Interviewer: The target is a Roadblock/LC7 family protein from Pyrobaculum: MESKYREELSLFLSRTGGDVLGAVMARRDGLPVASAAPGMDPKAISALAALALGTLRKVGDELKIGGVRQVVAYYDSRVIVMWPARELYIIAVANADANIGLIFLELERLAKRLAEL

The starting design is a 94-residue minibinder: SETHEEKAEKLEKIVGKALENEGKKEKIKETLKELLEDDDEDASLEAKQLANVILWAAESIPDPEKAQKIVKEAIANVPADALEELVELLEANS

Structure prediction before any mutation:
């Protein structure tokens, strides 16, 4: 199962035109399930992203505005996109000038592919 | 009942001391790995998320003061019930 998830992540990277430098699939508790993230730390990405998504879930609960759909965080050098997909989180680390529209389309495709596996 | 701050201080002390001591650090890593491998519906998602941050910090950040700072910030973002779950778990396995 991990190898199929990694294959899907590799396809996602190739379909986003080089803008995405790495991607991780994580359990909602932050344990990494698969990664295609050369030169990065998948454990760090998954643990820290899951905690951030947990905090945003709390914001939604407190404000009574529902669950988190997607998160885009613009940092000085990178953009991180976090995509809850059923029981998993998909986390993509992209160039600061990435084509976000394409990344969203490809993450939606990936999330649908995960439902078929 | 204990406030969030009181529970946070307990957990910071347990984890902080463990991060400075190799034997305690290995024990805390073992305990947290077991929590995360157990598909236990009783363990809260927030407790598991915090456990993963603590485990990553213990495994990957060699400077104990830096690791302690990261853990303190993570604890601040977690509800009091999840802090209590981890305090009870770590006290039982210390």
């Amino acid at each position: 199962m991990e190898s199929k998830y990694r294959e899907e992540l590799s396809l996602f990277l190739s379909r986003t035109g080089g803008d995405v430098l790495g991607a991780v699939m994580a359990r909602r508790d932050g344990l990494p399930v698969a990664s295609a993230a050369p030169g990065m730390d998948p454990k760090a990405i998954s643990a820290l992203a899951a905690l951030a998504l947990g905090t945003l879930r709390k914001v939604g609960d407190e404000l009574k505005i529902g669950g988190v759909r997607q998160v885009v965080a613009y940092y000085d050098s990178r953009v991180i996109v976090m995509w809850p997909a059923r029981e998993l989180y998909i986390i993509a680390v992209a160039n600061a000038d990435a084509n976000i529209g394409l990344i969203f389309l490809e993450l939606e495709r990936l999330a649908k592919r995960l439902a078929e596996l | 009942s204990e406030t969030h701050e009181e529970k946070a201080e307990k957990l910071e002390k347990i984890v902080g001391k463990a991060l400075e001591n190799e034997g305690k650090k290995e024990k805390i890593k073992e305990t947290l790995k077991e929590l995360l491998e157990d598909d236990d519906e009783d363990a809260s998602l927030e407790a598991k998320q915090l456990a993963n941050v603590i485990l990553w910090a213990a495994e990957s950040i060699p400077d104990p003061e830096k690791a302690q700072k990261i853990v303190k910030e993570a604890i601040a973002n977690v509800p009091a019930d999840a802090l209590e779950e981890l305090v009870e778990l770590l006290e039982a396995n210390s």

Where do they meet?

Designer: The binder lays its helix 3 across the target's loop from Arg28 to Leu31 and a helical face that includes Lys43, Ala47 and Leu51. All the structures and binding effects here are predictions, with no measurements behind them.

Interviewer: Binder Leu45, in helix 3, rests against target Arg28 and Asp29. What does L45A do?

Designer: It is predicted to impair binding severely, and the binder can no longer be placed reliably. Alanine is probably too short to support that loop.

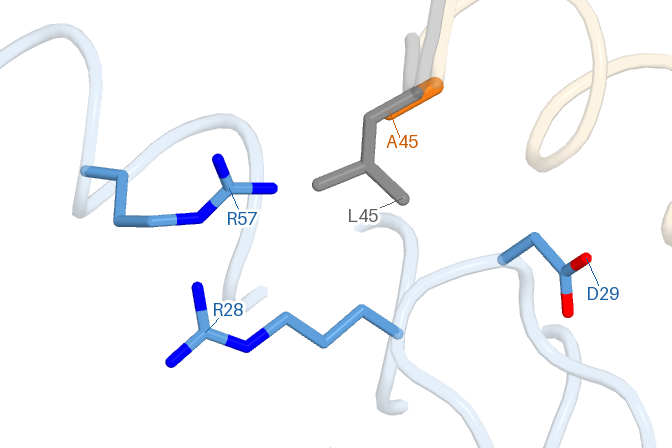
L45A near target Arg28, Asp29 and Arg57, with the old side chain gray, the new one orange and target residues blue. Only one of the repeated predictions is pictured each time, with dashes for its possible hydrogen bonds; only those that persist from model to model count as bonds in the text.

Interviewer: Ala74, in binder helix 4, only grazes target Leu51. What about A74L?

Designer: The substitution is predicted to be harmless. Leucine does reach Leu51, but without a net gain, so the parent sequence stays.

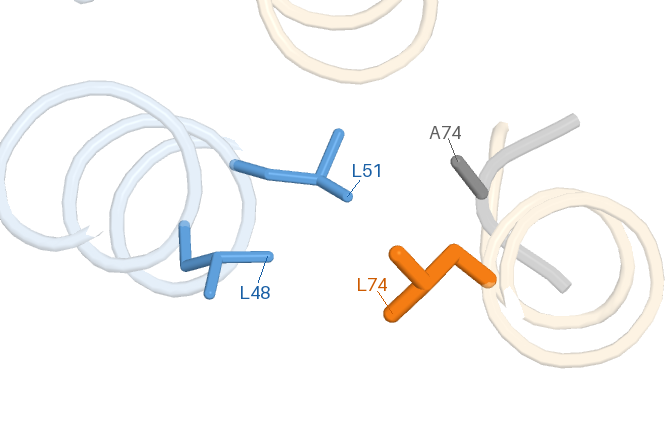
A74L beside target Leu48 and Leu51.

Interviewer: Binder Asn52, in helix 3, hydrogen-bonds to the backbone of target Asp29 and sits against Gly30. And N52L?

Designer: That is predicted to be very harmful. No dependable bound arrangement emerges, perhaps because a bulky, branched hydrocarbon fits poorly so close to the loop.

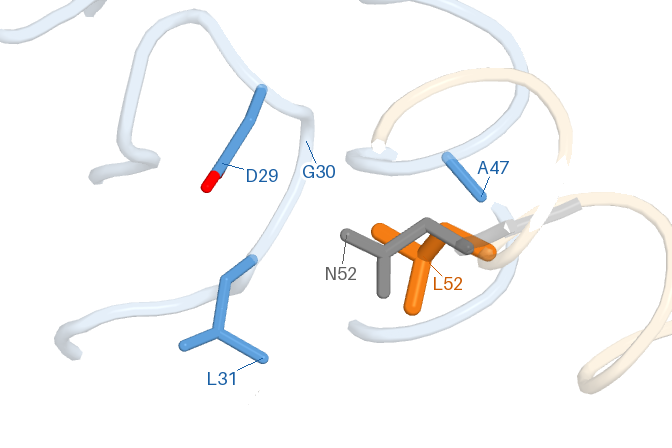
N52L with target Asp29, Gly30, Leu31 and Ala47.

Interviewer: Glu46, also in binder helix 3, has no lasting contact with the target. How does E46R fare?

Designer: It is predicted to improve binding, and this mutant becomes the parent sequence. Arginine lies against target Gly54 and hydrogen-bonds to Thr55, while binder Gln49 gains contact with target Leu51. The longer side chain seems to extend the interface along the target helix.

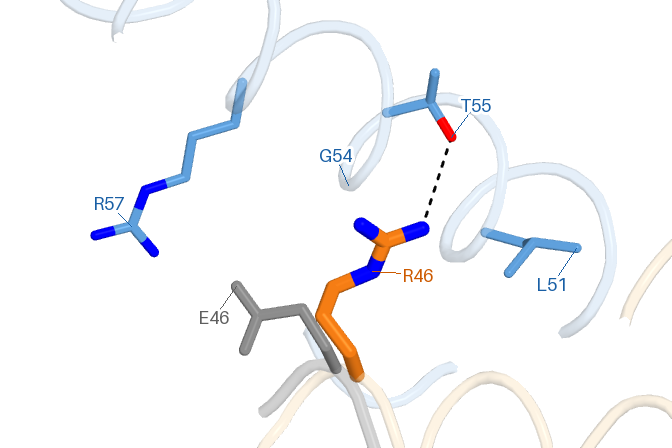
E46R with target Leu51, Gly54, Thr55 and Arg57.

Interviewer: Back at binder Ala74, on the fringe of target Leu51, what does A74Q give?

Designer: The mutant is predicted to bind less well. Glutamine meets Leu51, but a polar amide may be costly beside that hydrophobic side chain.

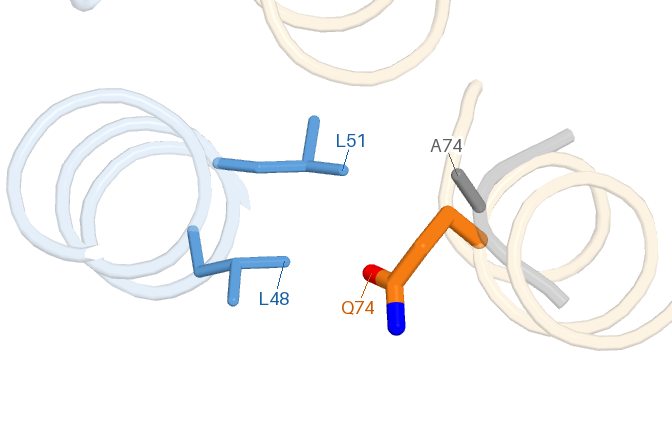
A74Q beside target Leu48 and Leu51.

Interviewer: Asn77, in binder helix 4, just brushes target Thr55. What about N77V?

Designer: It is predicted to be helpful and joins E46R in the parent sequence. Valine settles against target Leu51, although binder Val53 loses a contact with target Leu48. A compact nonpolar group plausibly suits that leucine surface.

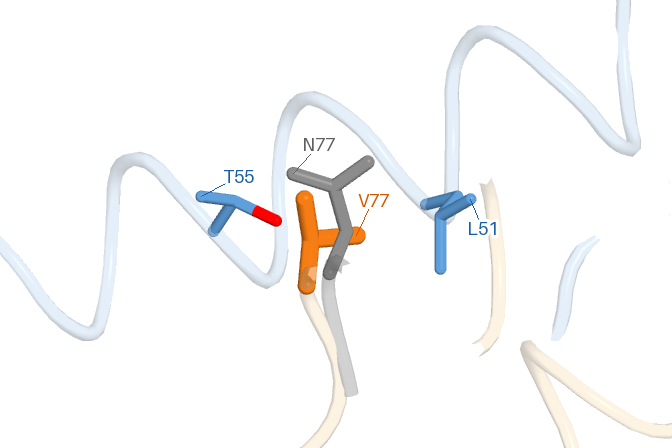
N77V near target Leu51 and Thr55.

Interviewer: Binder Arg46 now touches target Gly54 and hydrogen-bonds to both Thr55 and the Leu51 backbone. What happens with R46Q?

Designer: The substitution is predicted to impair binding. Glutamine only skims target Gly54, Thr55 and Lys58, and both hydrogen bonds go, though that alone need not be the cause.

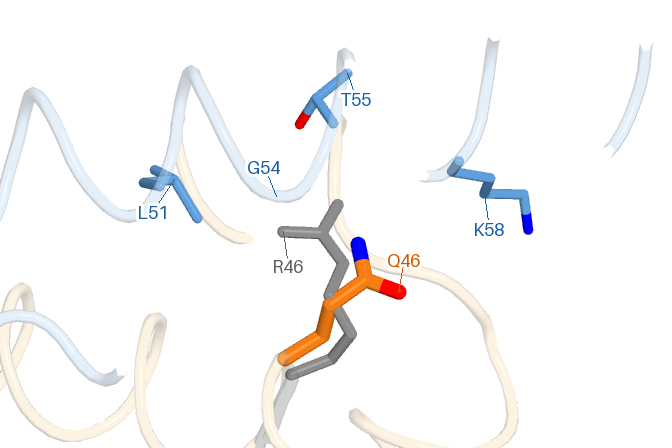
R46Q with target Leu51, Gly54, Thr55 and Lys58.

Interviewer: Gln49, in binder helix 3, hydrogen-bonds to the backbones of target Arg28 and Ala50, and contacts Asp29, Ala50 and Leu51. And Q49T?

Designer: A large loss of binding is predicted. Threonine retains the Ala50 and Leu51 packing but neither hydrogen bond, and binder Arg46 loses its backbone bond too. Threonine is likely too short to bridge the target's loop and helix.

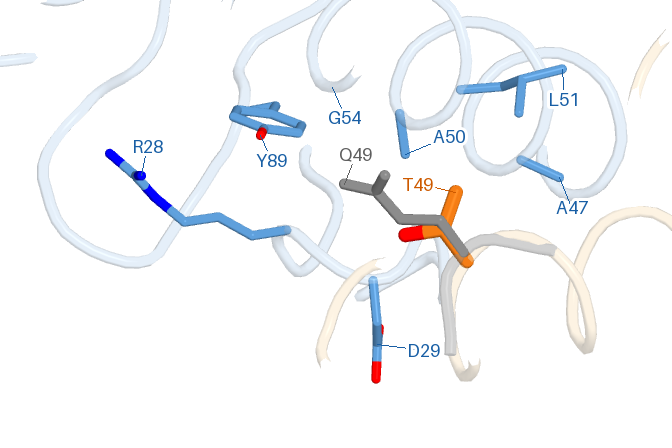
Q49T among target Arg28, Asp29, Ala50 and Leu51.

Interviewer: Ser60, in binder helix 3, scarcely reaches target Asp41. What does S60M do?

Designer: It is predicted to be harmful. Methionine makes the same marginal contact, so the contacts offer no clear explanation.

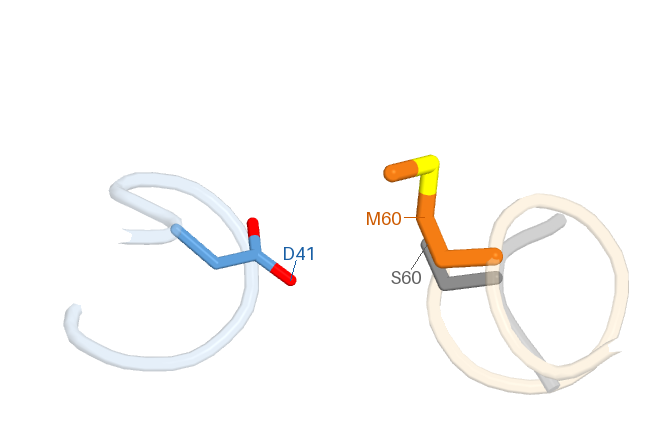
S60M beside target Asp41.

Interviewer: Trp56, in binder helix 3, hydrogen-bonds to target Asp41 and covers Lys43, Ala44 and Leu48. How about W56I?

Designer: Binding is predicted to weaken. Isoleucine keeps Lys43 and Ala44 but loses Asp41 and Leu48, and the salt bridge from binder Glu59 to target Lys43 disappears. It presumably cannot replace the broad indole ring and its NH donor.

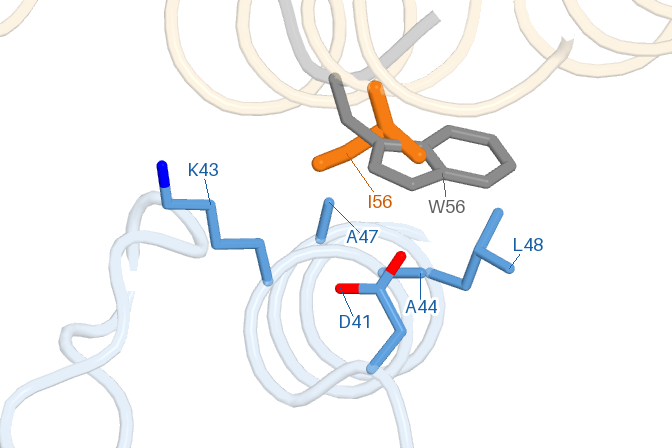
W56I with target Asp41, Lys43, Ala44 and Leu48.

Interviewer: Leu36, in binder helix 2, hydrogen-bonds through its backbone to target Arg27. What follows from L36Q?

Designer: Predicted binding is about the same, so the parent sequence stays. The bond survives, as a main-chain bond can. Glutamine adds contact with target Leu31, while binder Arg46 loses its bond to target Leu51.

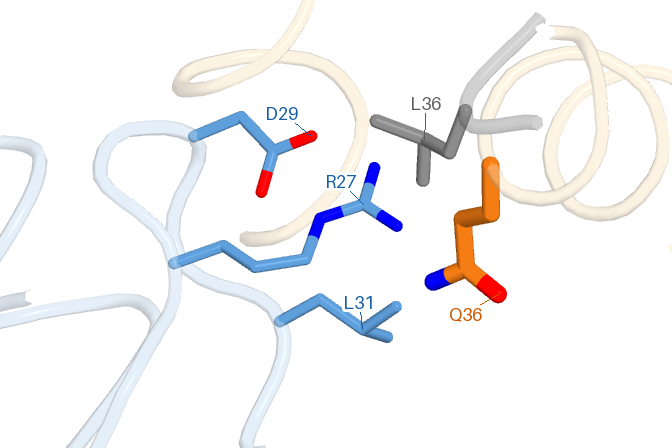
L36Q near target Arg27, Asp29 and Leu31.

Interviewer: Pro62 lies in a binder loop, without any consistent target contact. And P62K?

Designer: It is predicted to be neutral and is not carried forward. Lysine finds no partner either, probably because the position is too far from the target.

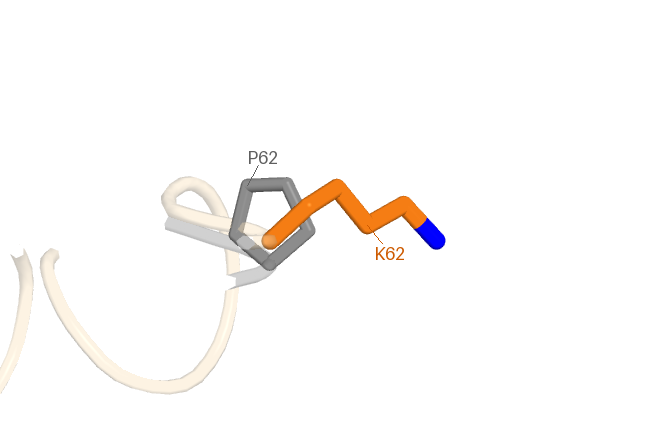
P62K, with no target residue near enough to be drawn.

Interviewer: Returning to binder Ser60, barely within reach of target Asp41, what about S60N?

Designer: This is predicted to impair binding greatly. Asparagine holds no stable target contact, binder Trp56 loses target Leu48, and binder Arg46 loses its bond to target Leu51. That may reflect a shift in how helix 3 sits.

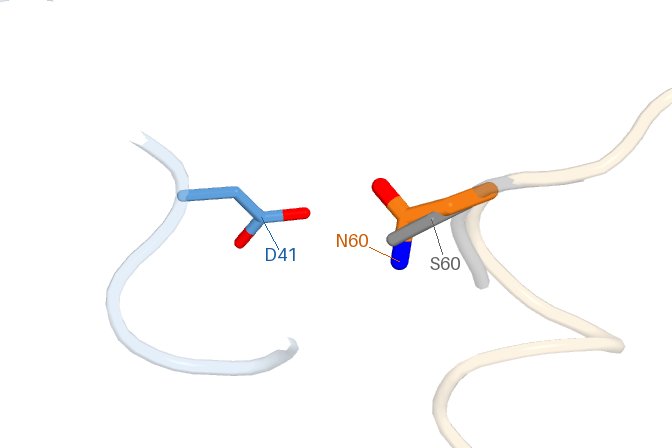
S60N beside target Asp41.

Interviewer: What if binder Arg46, with its contacts to target Leu51, Gly54 and Thr55, turns nonpolar through R46L?

Designer: The change is predicted to be harmless, and the parent sequence keeps arginine. Leucine retains only Gly54. Binder Asn52 gains a bond to the target's Gly30 backbone, and binder Val53 regains target Leu48. Binder Val77 trades target Leu51 for Thr55, and binder Lys48 leaves target Asp29. These gains and losses may cancel.

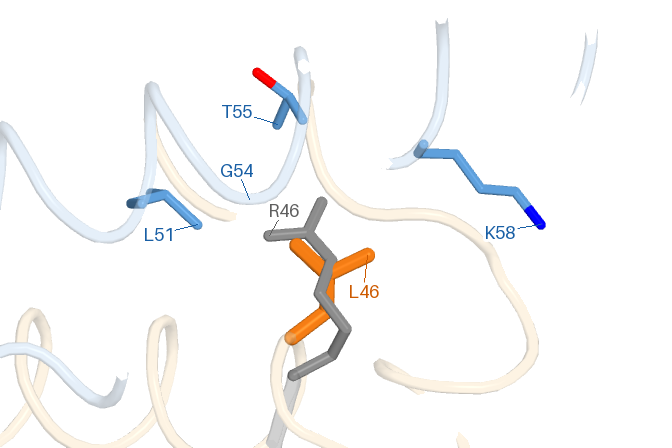
R46L with target Leu51, Gly54, Thr55 and Lys58.

Interviewer: And R46S, which puts a small side chain where arginine reaches those same target residues?

Designer: Little change in binding is predicted, so again arginine stays. Serine makes no persistent target contact. That suggests arginine's hydrogen bonds are dispensable, and leaves the glutamine result unexplained.

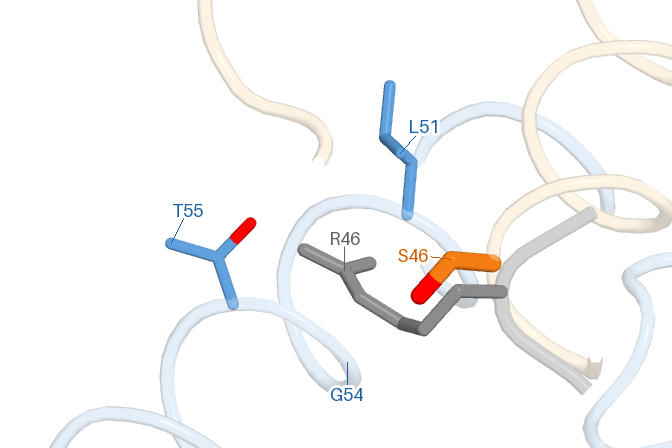
R46S near target Leu51, Gly54 and Thr55.

Interviewer: Binder Gln49 links the backbones of target Arg28 and Ala50. What does Q49H do?

Designer: It is predicted to be very harmful, with no trustworthy placement of the binder. Histidine can form hydrogen bonds, but its rigid ring probably cannot match the geometry of glutamine's amide.

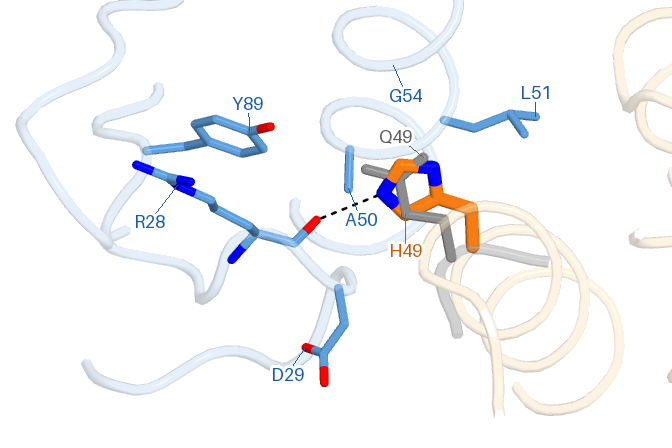
Q49H among target Arg28, Asp29, Ala50 and Leu51.

Interviewer: Binder Trp56 spans target Asp41, Lys43, Ala44 and Leu48. How does W56Q fare?

Designer: Predicted binding falls sharply. Glutamine touches only Lys43. Binder Val53 picks up target Leu48, but binder Glu59 loses its salt bridge and binder Leu36 its bond to target Arg27. With isoleucine faring less badly, hydrophobic bulk appears to matter here.

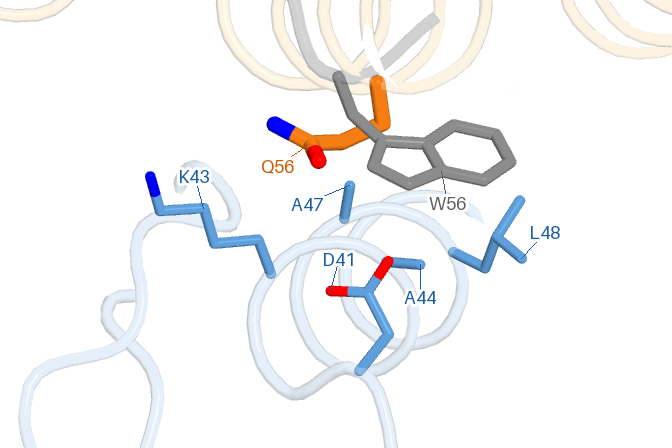
W56Q with target Asp41, Lys43, Ala44 and Leu48.

Interviewer: Binder Asn52 still bonds to the target's Asp29 backbone and touches Gly30. What about N52A?

Designer: It is predicted to improve binding and enters the parent sequence. Alanine gives up the hydrogen bond but stays against Gly30, and binder Leu36 gains contact with target Leu31. Given the leucine result, a small side chain likely lets the loop fit more snugly.

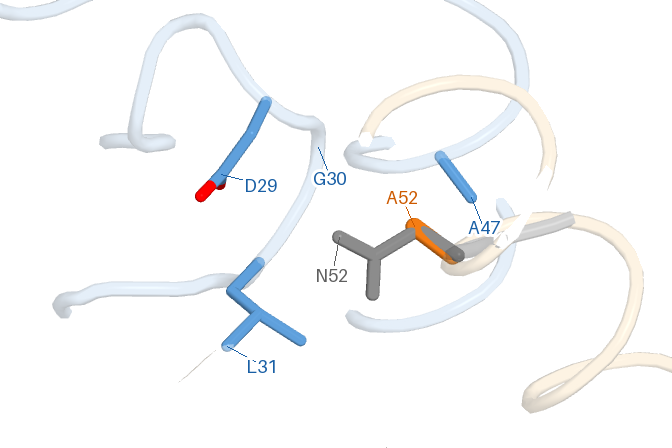
N52A with target Asp29, Gly30, Leu31 and Ala47.

Interviewer: In this parent sequence, binder Arg46 still engages target Leu51, Gly54 and Thr55. And R46K?

Designer: It is predicted to impair binding severely. Lysine keeps the Thr55 hydrogen bond but loses the other contacts, while binder Val53 gains target Leu48. Positive charge alone seems insufficient. Since serine is tolerated in the previous parent sequence, the lost contacts do not explain so large a drop.

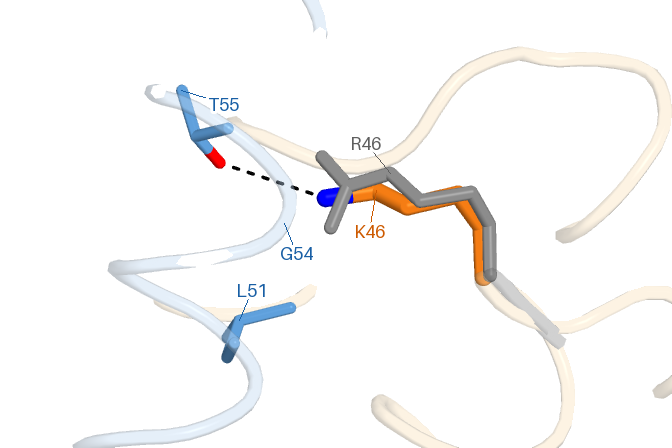
R46K near target Leu51, Gly54 and Thr55.

Interviewer: Which design comes out best overall?

Designer: E46R/N52A/N77V, which has a confidently modelled interface and is predicted to bind far better than the start: SETHEEKAEKLEKIVGKALENEGKKEKIKETLKELLEDDDEDASLRAKQLAAVILWAAESIPDPEKAQKIVKEAIAVVPADALEELVELLEANS

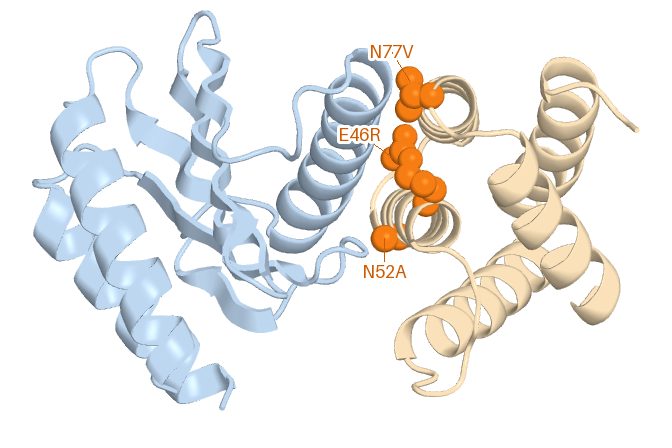
The final complex, with the target pale blue, the binder pale orange and the E46R/N52A/N77V side chains as orange spheres.

Interviewer: So what does this target want from a binder?

Designer: The predictions favor a helix that joins the target's loop to its helical face. On the binder, that means Leu45 against target Arg28 and Asp29, Gln49 bonding to backbone on both sides, and a small alanine at 52 over target Gly30. Binder Trp56 supplies a broad ring and a donor for target Asp41, while binder Glu59 pairs with target Lys43.

At the edge, they favor nonpolar valine at binder position 77, against target Leu51. Position 46 follows no simple rule: arginine is preferred to glutamate, glutamine and lysine, yet leucine and serine do about as well. The predictions argue against shrinking binder Leu45 or Trp56, replacing Gln49, or putting leucine at 52, methionine or asparagine at 60, or glutamine at 74.